Q: What is the target, and where does the binder sit on it?

A: It is a STAS/SEC14 domain-containing protein from Acidobacteriota, and the site is a mostly helical surface with adjoining loops. All structures and outcomes here are computed predictions, not measurements, and real binding may differ.

Q: The target sequence is: MYKFSEEFVVETGFLRVTTRGEFALDELFGFIGRVKAEAEAADRDRIMIDSSEIEGILTEADRFQGGQKVAEVFAGEMKVVWIMPADQITKLGEMAAVNRGADFLVTASQDEALKWLLED

The starting binder, a nanobody, is: QVQLAESGGGLVQPGGSLRLSCSASGGDGGFAYMGWYRQAPGKQRELVASILFPPKEMTNYADSVKGRFTISRDNVEKRVYLEMNNLKPEDTAVYYCNAVYKDAEYWGQGTQVTVSS

The predicted pose of the binder on its target:
């Protein structure tokens, strides 16, 4: 599987987004915009992005730009957790977003993601 | 053209200390991120420590090095250091400097750190 796909599920208290396939930077920016739009349409300000089955390799430059975009789109408005395969987590995207005011976490743990997302 | 150069690797006994340095040339000082990765034989490359600036300085450390390693940068933001204290045999690896500048990443050639009695 290498074509990127996304599925939205409105849960009690948050929006769940599941992604599969290969990720590229320009698809990432469009995706973030669509997530924001779906969260607004569903009246949710907490978002779980489950990319545990995503393929492809992002560079550190890609992660930095992604983190900037996350902050641009979500900071001050929404709480977002992004689940990634453990071997793809370097924390740069999270640091870039949080440093710019986002309420954002990247983790490989489904349990940590849910607990963090629903905490006040 | 940005180029990264590591230095400070070597052979040290367990419990010893080393200081790695990474200098960047060819850029005009706009690095947003610099960090250290390492790769031991037969293992995947792993993040050791990283530092992000601006707007606020943030640091990140692998759990295995917290309390023993310290990352820092100089005032001109073109050089990063990794102070490694209380070194253990499992810290043996090639250490790579990494940087992000103008939407591209750069890697150094690596410096060998060997911790052995």
């Amino acid at each position: 599987m290498y074509k990127f796909s996304e599925e939205f599920v409105v849960e009690t208290g948050f929006l769940r987004v599941t992604t599969r396939g290969e990720f590229a930077l320009d698809e990432l920016f469009g995706f973030i915009g669509r997530v924001k739009a779906e969260a607004e349409a569903a009246d949710r300000d907490r978002i779980m992005i489950d990319s545990s089955e995503i393929e492809g390799i992002l560079t550190e430059a890609d992660r930095f730009q992604g983190g900037q975009k996350v902050a641009e789109v979500f900071a001050g408005e929404m709480k977002v957790v992004w689940i990634m395969p453990a071997d793809q987590i370097t924390k740069l995207g999270e640091m870039a977003a949080v440093n710019r005011g986002a309420d954002f976490l990247v983790t490989a743990s489904q349990d940590e993601a849910l607990k963090w997302l629903l905490e006040d | 053209q940005v180029q990264l150069a590591e230095s400070g690797g070597g052979l040290v006994q367990p419990g010893g200390s080393l200081r790695l340095s990474c200098s960047a040339s060819g850029g005009d000082g706009g690095f947003a991120y610099m960090g250290w990765y390492r790769q031991a034989p037969g293992k995947q490359r792993e993040l050791v420590a990283s530092i992000l600036f601006p707007p606020k300085e943030m640091t990140n450390y692998a759990d295995s090095v917290k309390g023993r390693f310290t990352i820092s940068r100089d005032n001109v933001e073109k050089r990063v250091y990794l102070e490694m204290n209380n070194l253990k045999p499992e810290d043996t690896a090639v250490y790579y400097c990494n940087a992000v500048y103008k939407d591209a990443e750069y890697w150094g050639q690596g410096t060998q750190v060997t911790v052995s009695s």

Numbering sequentially along each chain, how do they meet?

A: The binder's CDR2 loop lies against target F64, M95, A96 and N99, CDR1 against F64 and L92, and CDR3 along the stretch from T59 to Q65. Each round is compared with the baseline, the best design so far.

Q: Round 1 makes S50T and T59V in CDR2, where both residues graze target M95. Is the pair expected to enhance or reduce affinity?

A: It is expected to reduce it, and the variant has no reliable pose. Branching at position 50 or losing the hydroxyl at 59 might disturb the loop, but such faint contacts explain little.

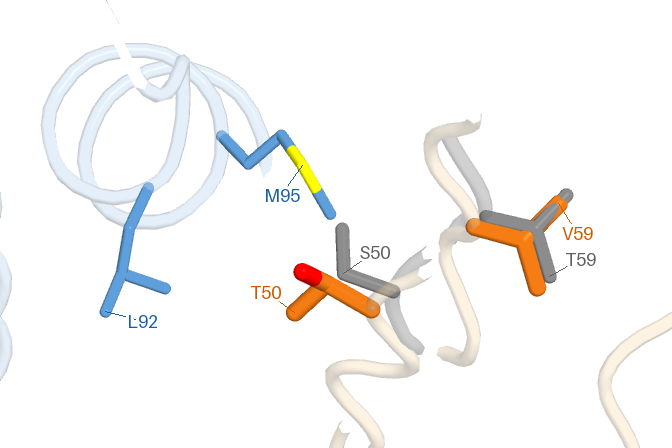
Binder S50T and T59V near target L92 and M95, with old side chains gray, new ones orange and target residues blue. In every panel, a dashed line is a polar contact in that particular model; a bond that most other predictions lack is treated as absent in the text.

Q: Round 2 combines L52M and V100S. Binder L52 rests on target F64, M95, A96 and N99, and CDR3's V100 on target E60, A61 and F64. Harmful or helpful to the complex?

A: Very harmful, by prediction, with no dependable placement. Both residues flank target F64, so altering them together probably loosens the packing around its ring.

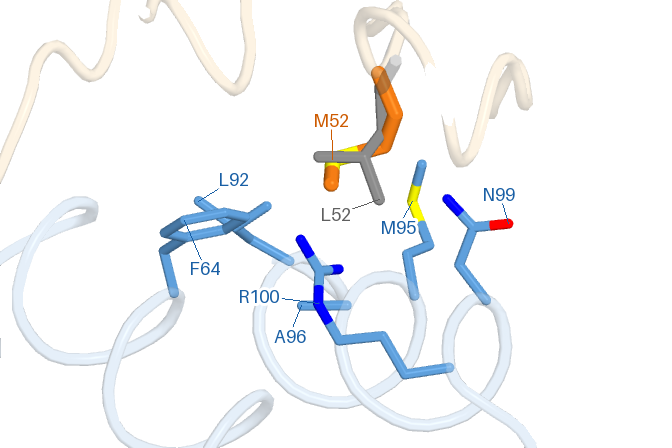
L52M, laid onto the earlier pose, among target F64, L92, M95, A96, N99 and R100.

Q: Round 3 pairs L52D, at that same leucine, with E105T. CDR3's E105 lies against target T59 and hydrogen-bonds to the backbone of target E60. Does this sacrifice binding strength?

A: Yes, predicted strength falls, and the pose is uncertain. Burying aspartate among hydrophobic groups is usually costly, and threonine may not reach the backbone. Either could be responsible.

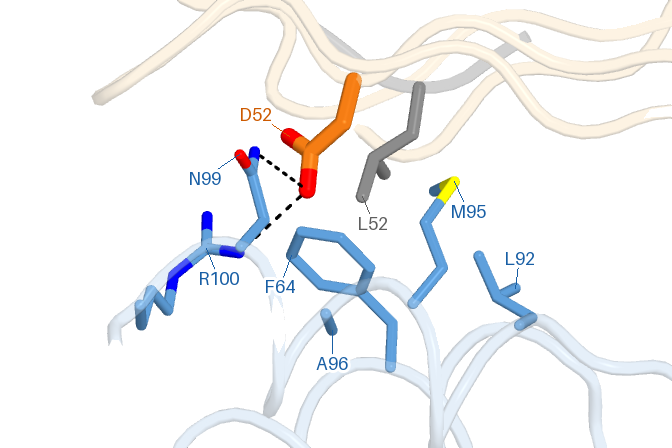
L52D beside target F64, M95, A96 and N99.

Q: Round 4 is K56N in CDR2, where lysine has a backbone hydrogen bond with target N99. Is it a gain-of-affinity replacement?

A: No, computed affinity is about unchanged, so the baseline stays. Asparagine keeps that bond and adds another to N99, perhaps only repaying the cost of displacing water.

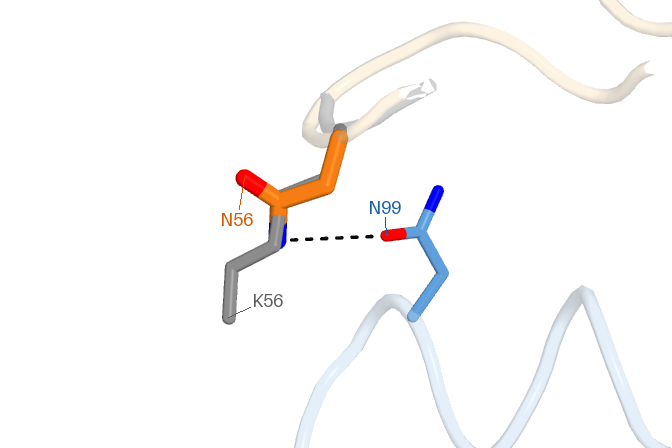
K56N beside target N99.

Q: Round 5 makes T59D, where the binder grazes target M95, and E105Y, where it meets target T59 and E60. What does that do to affinity?

A: It sharply reduces predicted affinity, leaving no trustworthy pose. A bulky ring may be a poor substitute for a carboxylate bonded to the backbone, though the new charge at binder position 59 could also contribute.

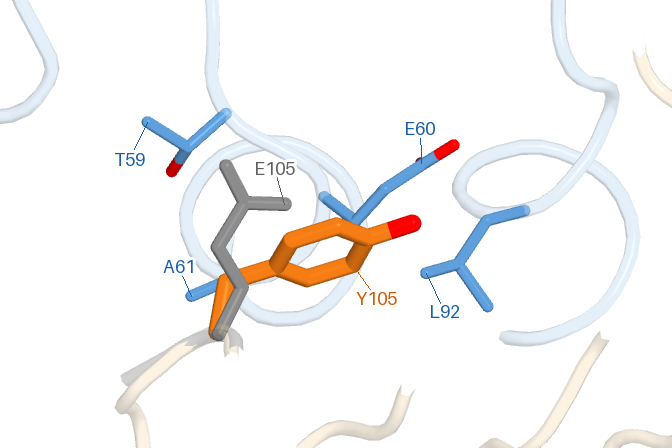
E105Y, laid onto the earlier pose, with target T59, E60, A61 and L92.

Q: Round 6 is D103E, at a CDR3 residue leaning on target Q65. Is the variant a weaker or stronger partner?

A: Apparently neither, as modelled, and it is not kept. Glutamate still meets Q65, suggesting that the extra length is tolerated but adds little.

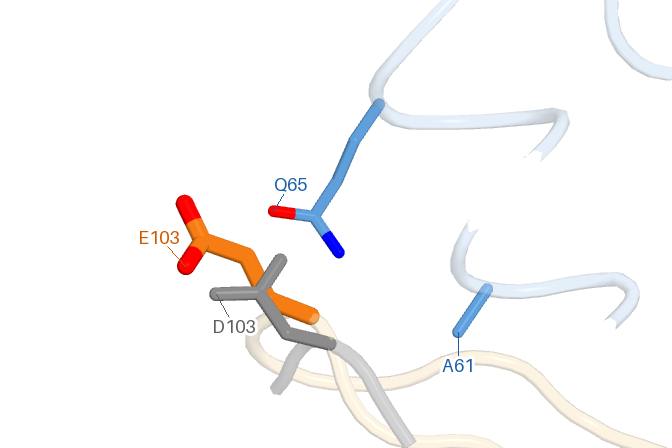
D103E near target A61 and Q65.

Q: Round 7 brings G30D in CDR1 and F53V in CDR2. Neither original residue touches the target consistently. Are they expected to enhance or reduce affinity?

A: They are expected to do neither, and the baseline stands. The valine only brushes target N99 and the aspartate finds no steady partner, so both positions seem peripheral.

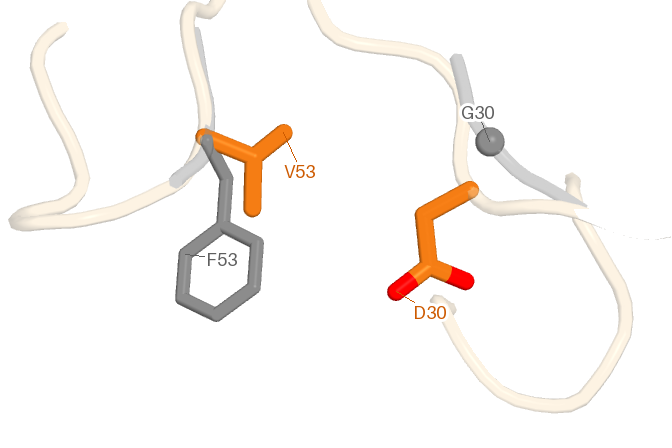
F53V and G30D, with no target residue close enough to draw.

Q: Round 8 makes S50F, at the serine skimming target M95, and K56L, at the lysine with a backbone bond to target N99. Harmful or helpful?

A: Predicted to be harmful, with no convincing pose. Both variants that enlarge binder position 50 lose ground, hinting at limited room, but each carries a second replacement.

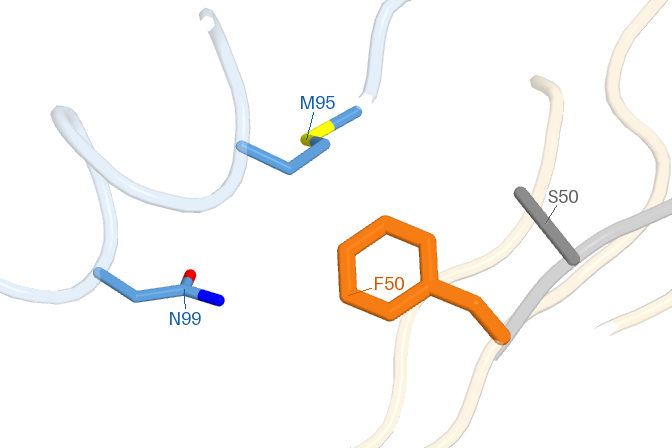
S50F near target M95 and N99.

Q: Round 9 is Y33R in CDR1, whose tyrosine rests on target L92. Does it sacrifice binding strength?

A: Yes, a great deal of predicted strength, and the binder cannot be placed reliably. A flexible, charged side chain probably covers the leucine poorly compared with an aromatic ring.

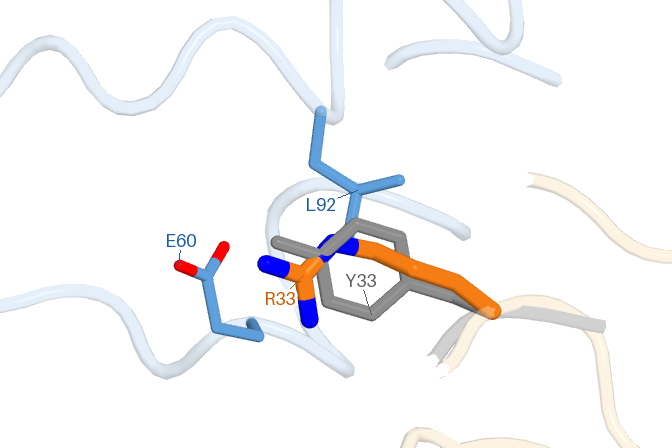
Y33R, laid onto the earlier pose, beside target E60 and L92.

Q: Round 10 takes V100S alone, replacing the valine against target E60, A61 and F64. Is there a gain of affinity?

A: No, computed affinity drops and the pose is unresolved. Small, polar serine likely leaves this patch underfilled. The loss is milder than in round 2, suggesting that L52M adds harm there.

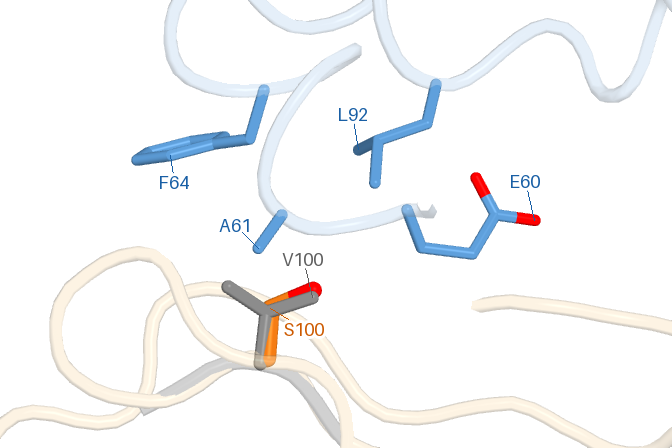
V100S, laid onto the earlier pose, among target E60, A61, F64 and L92.

Q: Round 11 is P54E in CDR2, where proline has a backbone hydrogen bond with target N99. What happens to affinity?

A: Predicted affinity rises, and P54E enters the baseline. Backbone bonding now involves target N99 and R100, and binder P55 also settles against R100. A freer backbone and a negative charge near the arginine may both help.

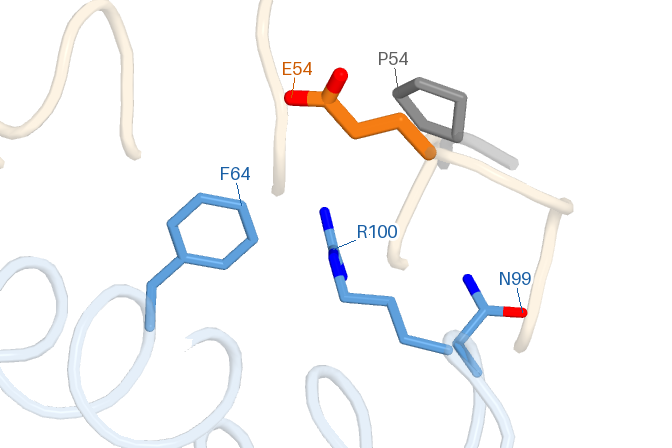
P54E with target F64, N99 and R100.

Q: Round 12 combines P55Y, at the proline against target N99 and R100, with V100I, at the valine against target E60, A61 and F64. A weaker or stronger partner?

A: Stronger, the prediction suggests, and both are carried forward. Each keeps its partners. Binder E54 gains a salt bridge to target R100, framework N60 bonds to the backbone of target T90, and binder E105 shifts its packing from target T59 to E60. Larger side chains may seat the binder more snugly, though this round cannot divide the credit.

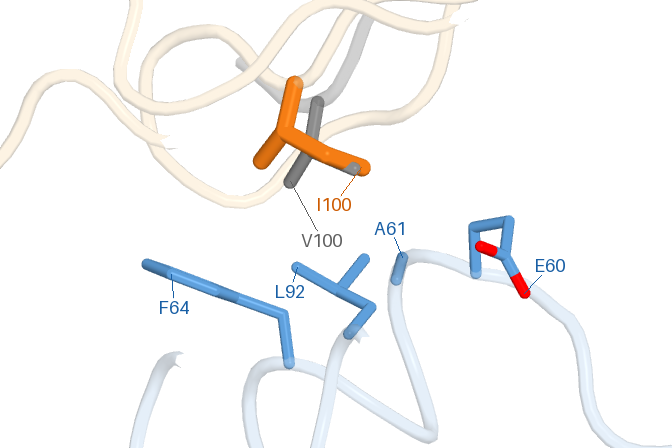
V100I among target E60, A61, F64 and L92.

Q: Round 13 joins K56N, at the backbone bond to target N99, with D103N. Binder D103 now only skims target A61, F64, Q65 and Q68. Is affinity expected to rise or fall?

A: It is expected to stay about level, so neither is adopted. The backbone bond persists and binder N103 rests on target Q65. Charge at position 103 seems dispensable.

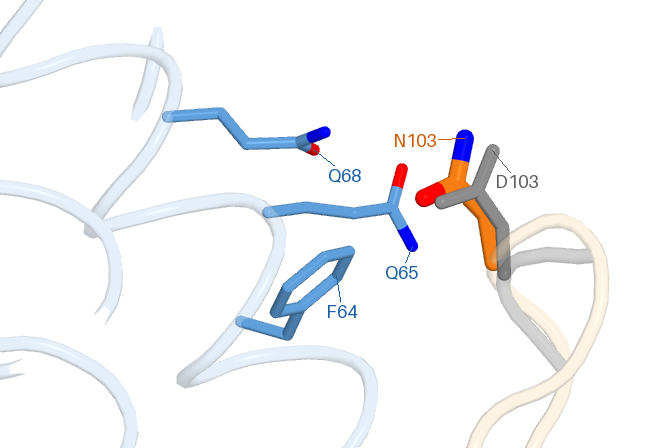
D103N near target F64, Q65 and Q68.

Q: Round 14 makes Y55I and E105D. Binder Y55 lies on target N99 and R100, while E105 bonds to the backbone of target E60 and A61. Harmful or helpful?

A: Roughly neutral in the prediction, and the baseline holds. Isoleucine keeps both partners. Aspartate lies against target E60 and A61, bonding to target T59 and the A61 backbone. Preserving bulk at one position and acidity at the other may be enough.

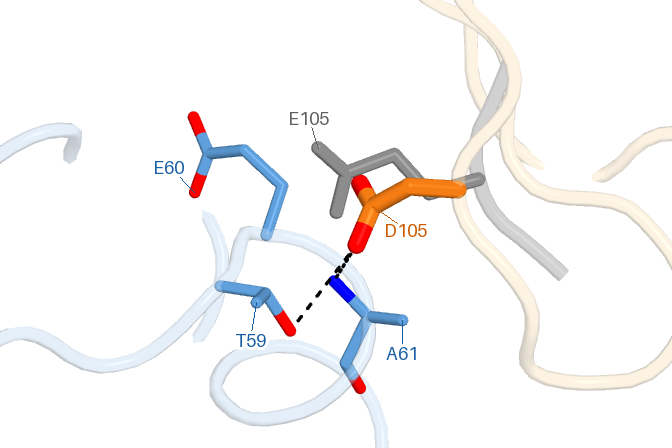
E105D beside target T59, E60 and A61.

Q: Round 15 pairs K56N, again at the bond to target N99, with N98A, at a CDR3 residue grazing target E60. Is binding strength sacrificed?

A: No, predicted strength improves, and both join the baseline. Binder N56 keeps the backbone bond, A98 has no lasting target contact, and E105 loses its packing on target E60. These contacts do not explain the gain. K56N's earlier neutrality points toward N98A or the combination, but N98A is not isolated.

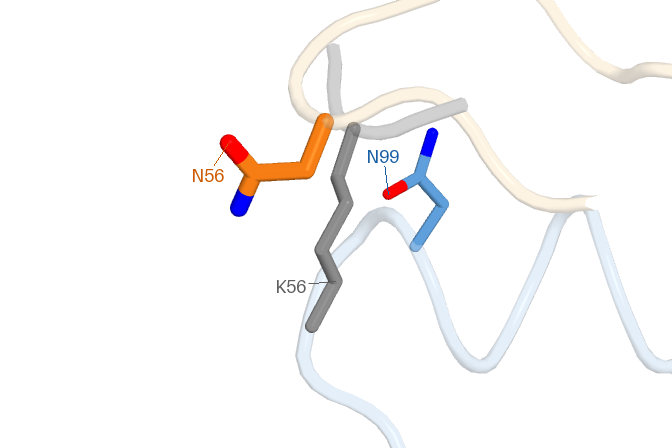
K56N next to target N99.

Q: Round 16 makes L52G, at the leucine on target F64, M95 and N99, and E105T, at the glutamate bonded to the backbone of target E60 and A61. A gain of affinity?

A: No, modelled affinity falls steeply, with no credible pose. Glycine removes a hydrophobic side chain and threonine a carboxylate, probably weakening separate anchors at once.

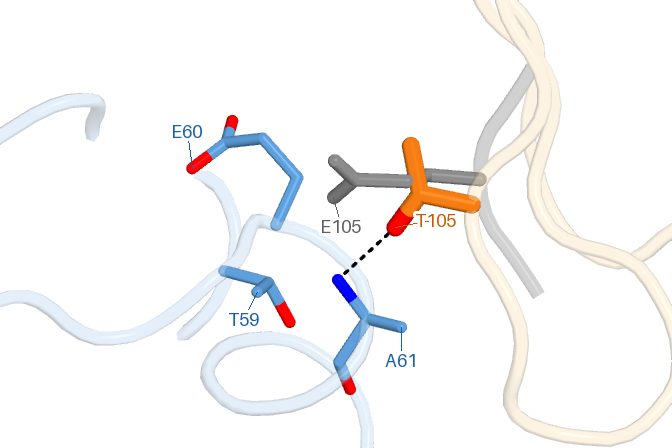
E105T near target T59, E60 and A61.

Q: Round 17 is E54K. Binder E54 touches target F64, has a backbone bond with N99 and forms the salt bridge to R100. What does this do to affinity?

A: It greatly reduces computed affinity, and no reliable arrangement emerges. Lysine likely repels the arginine that glutamate attracts, which fits round 11.

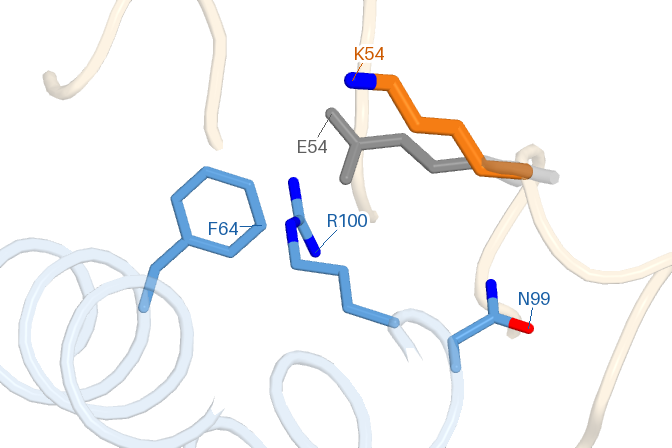
E54K, laid onto the earlier pose, with target F64, N99 and R100.

Q: Round 18 brings Y33V and Y55T, replacing tyrosines on target L92 and R100 respectively. A weaker or stronger partner?

A: Much weaker, as modelled. Binder V33 touches target F64 and L92, but T55 has no steady contact, and binder E54 trades its backbone bond with target N99 for another hydrogen bond to it. Uncovering R100 may be costly, though losing the ring at position 33 could matter too.

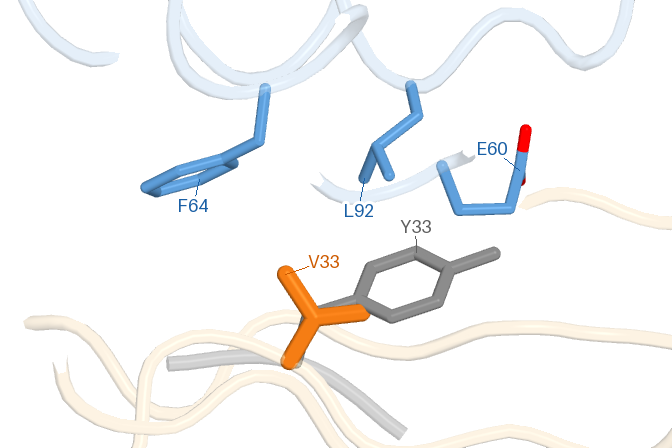
Y33V near target E60, F64 and L92.

Q: Round 19 is I100V, at the isoleucine against target E60, A61, F64 and L92. Is it expected to enhance or reduce affinity?

A: It is expected to reduce it. Valine keeps E60 and F64 but loses A61 and L92, while binder Y33 gains a hydrogen bond to target E60. Isoleucine's extra carbon appears to fill useful space, supporting its part in round 12.

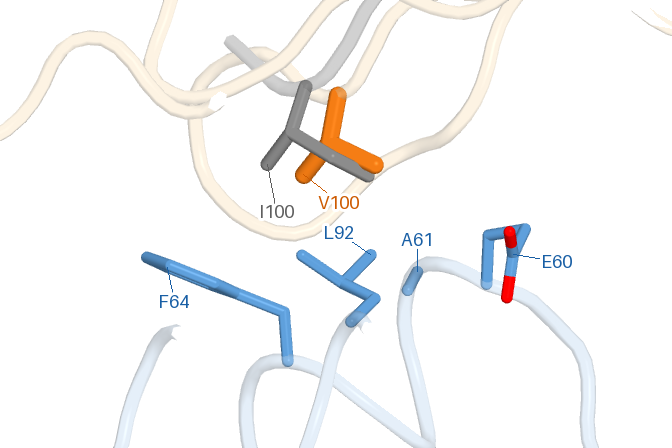
I100V among target E60, A61, F64 and L92.

Q: Which design is best overall?

A: The one carrying P54E, P55Y, K56N, N98A and V100I. It is predicted to be far better than the start, with moderate confidence in its interface.

Its sequence is: QVQLAESGGGLVQPGGSLRLSCSASGGDGGFAYMGWYRQAPGKQRELVASILFEYNEMTNYADSVKGRFTISRDNVEKRVYLEMNNLKPEDTAVYYCAAIYKDAEYWGQGTQVTVSS

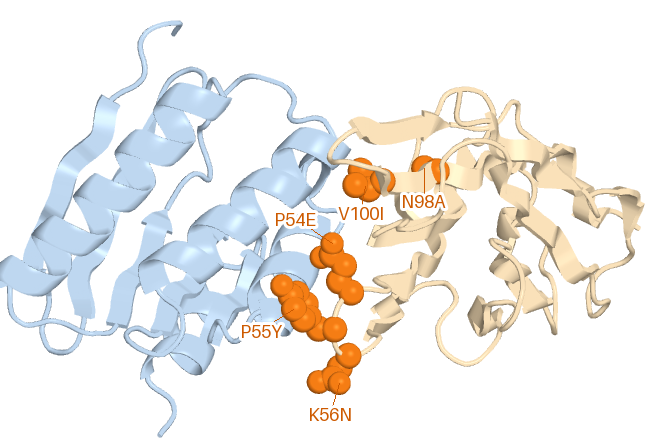
The whole final complex, with the target pale blue, the binder pale orange and side chains that differ from the start as orange spheres.

Q: What does this target want from a binder?

A: The predictions favor hydrophobic cover over target F64, L92 and M95, from binder L52, Y33 and I100, with isoleucine preferred to valine and valine to serine at position 100. Around that core they favor an acid at binder position 54 for target R100, a bulky neighbor such as tyrosine or isoleucine at 55, and glutamate or aspartate at 105 for the backbone near target E60 and A61. Binder A32, Y37, L47, M58 and N60 also make contact, but their preferences are untested. Positions 56 and 103 tolerate the polar alternatives tried, and A98 is favored alongside N56 for unclear reasons.

They disfavor lysine at binder position 54, arginine at 33 and smaller side chains at 100. With less certainty, because those replacements come in pairs, they also disfavor replacing L52, enlarging S50, altering binder T59 or removing the acid at 105.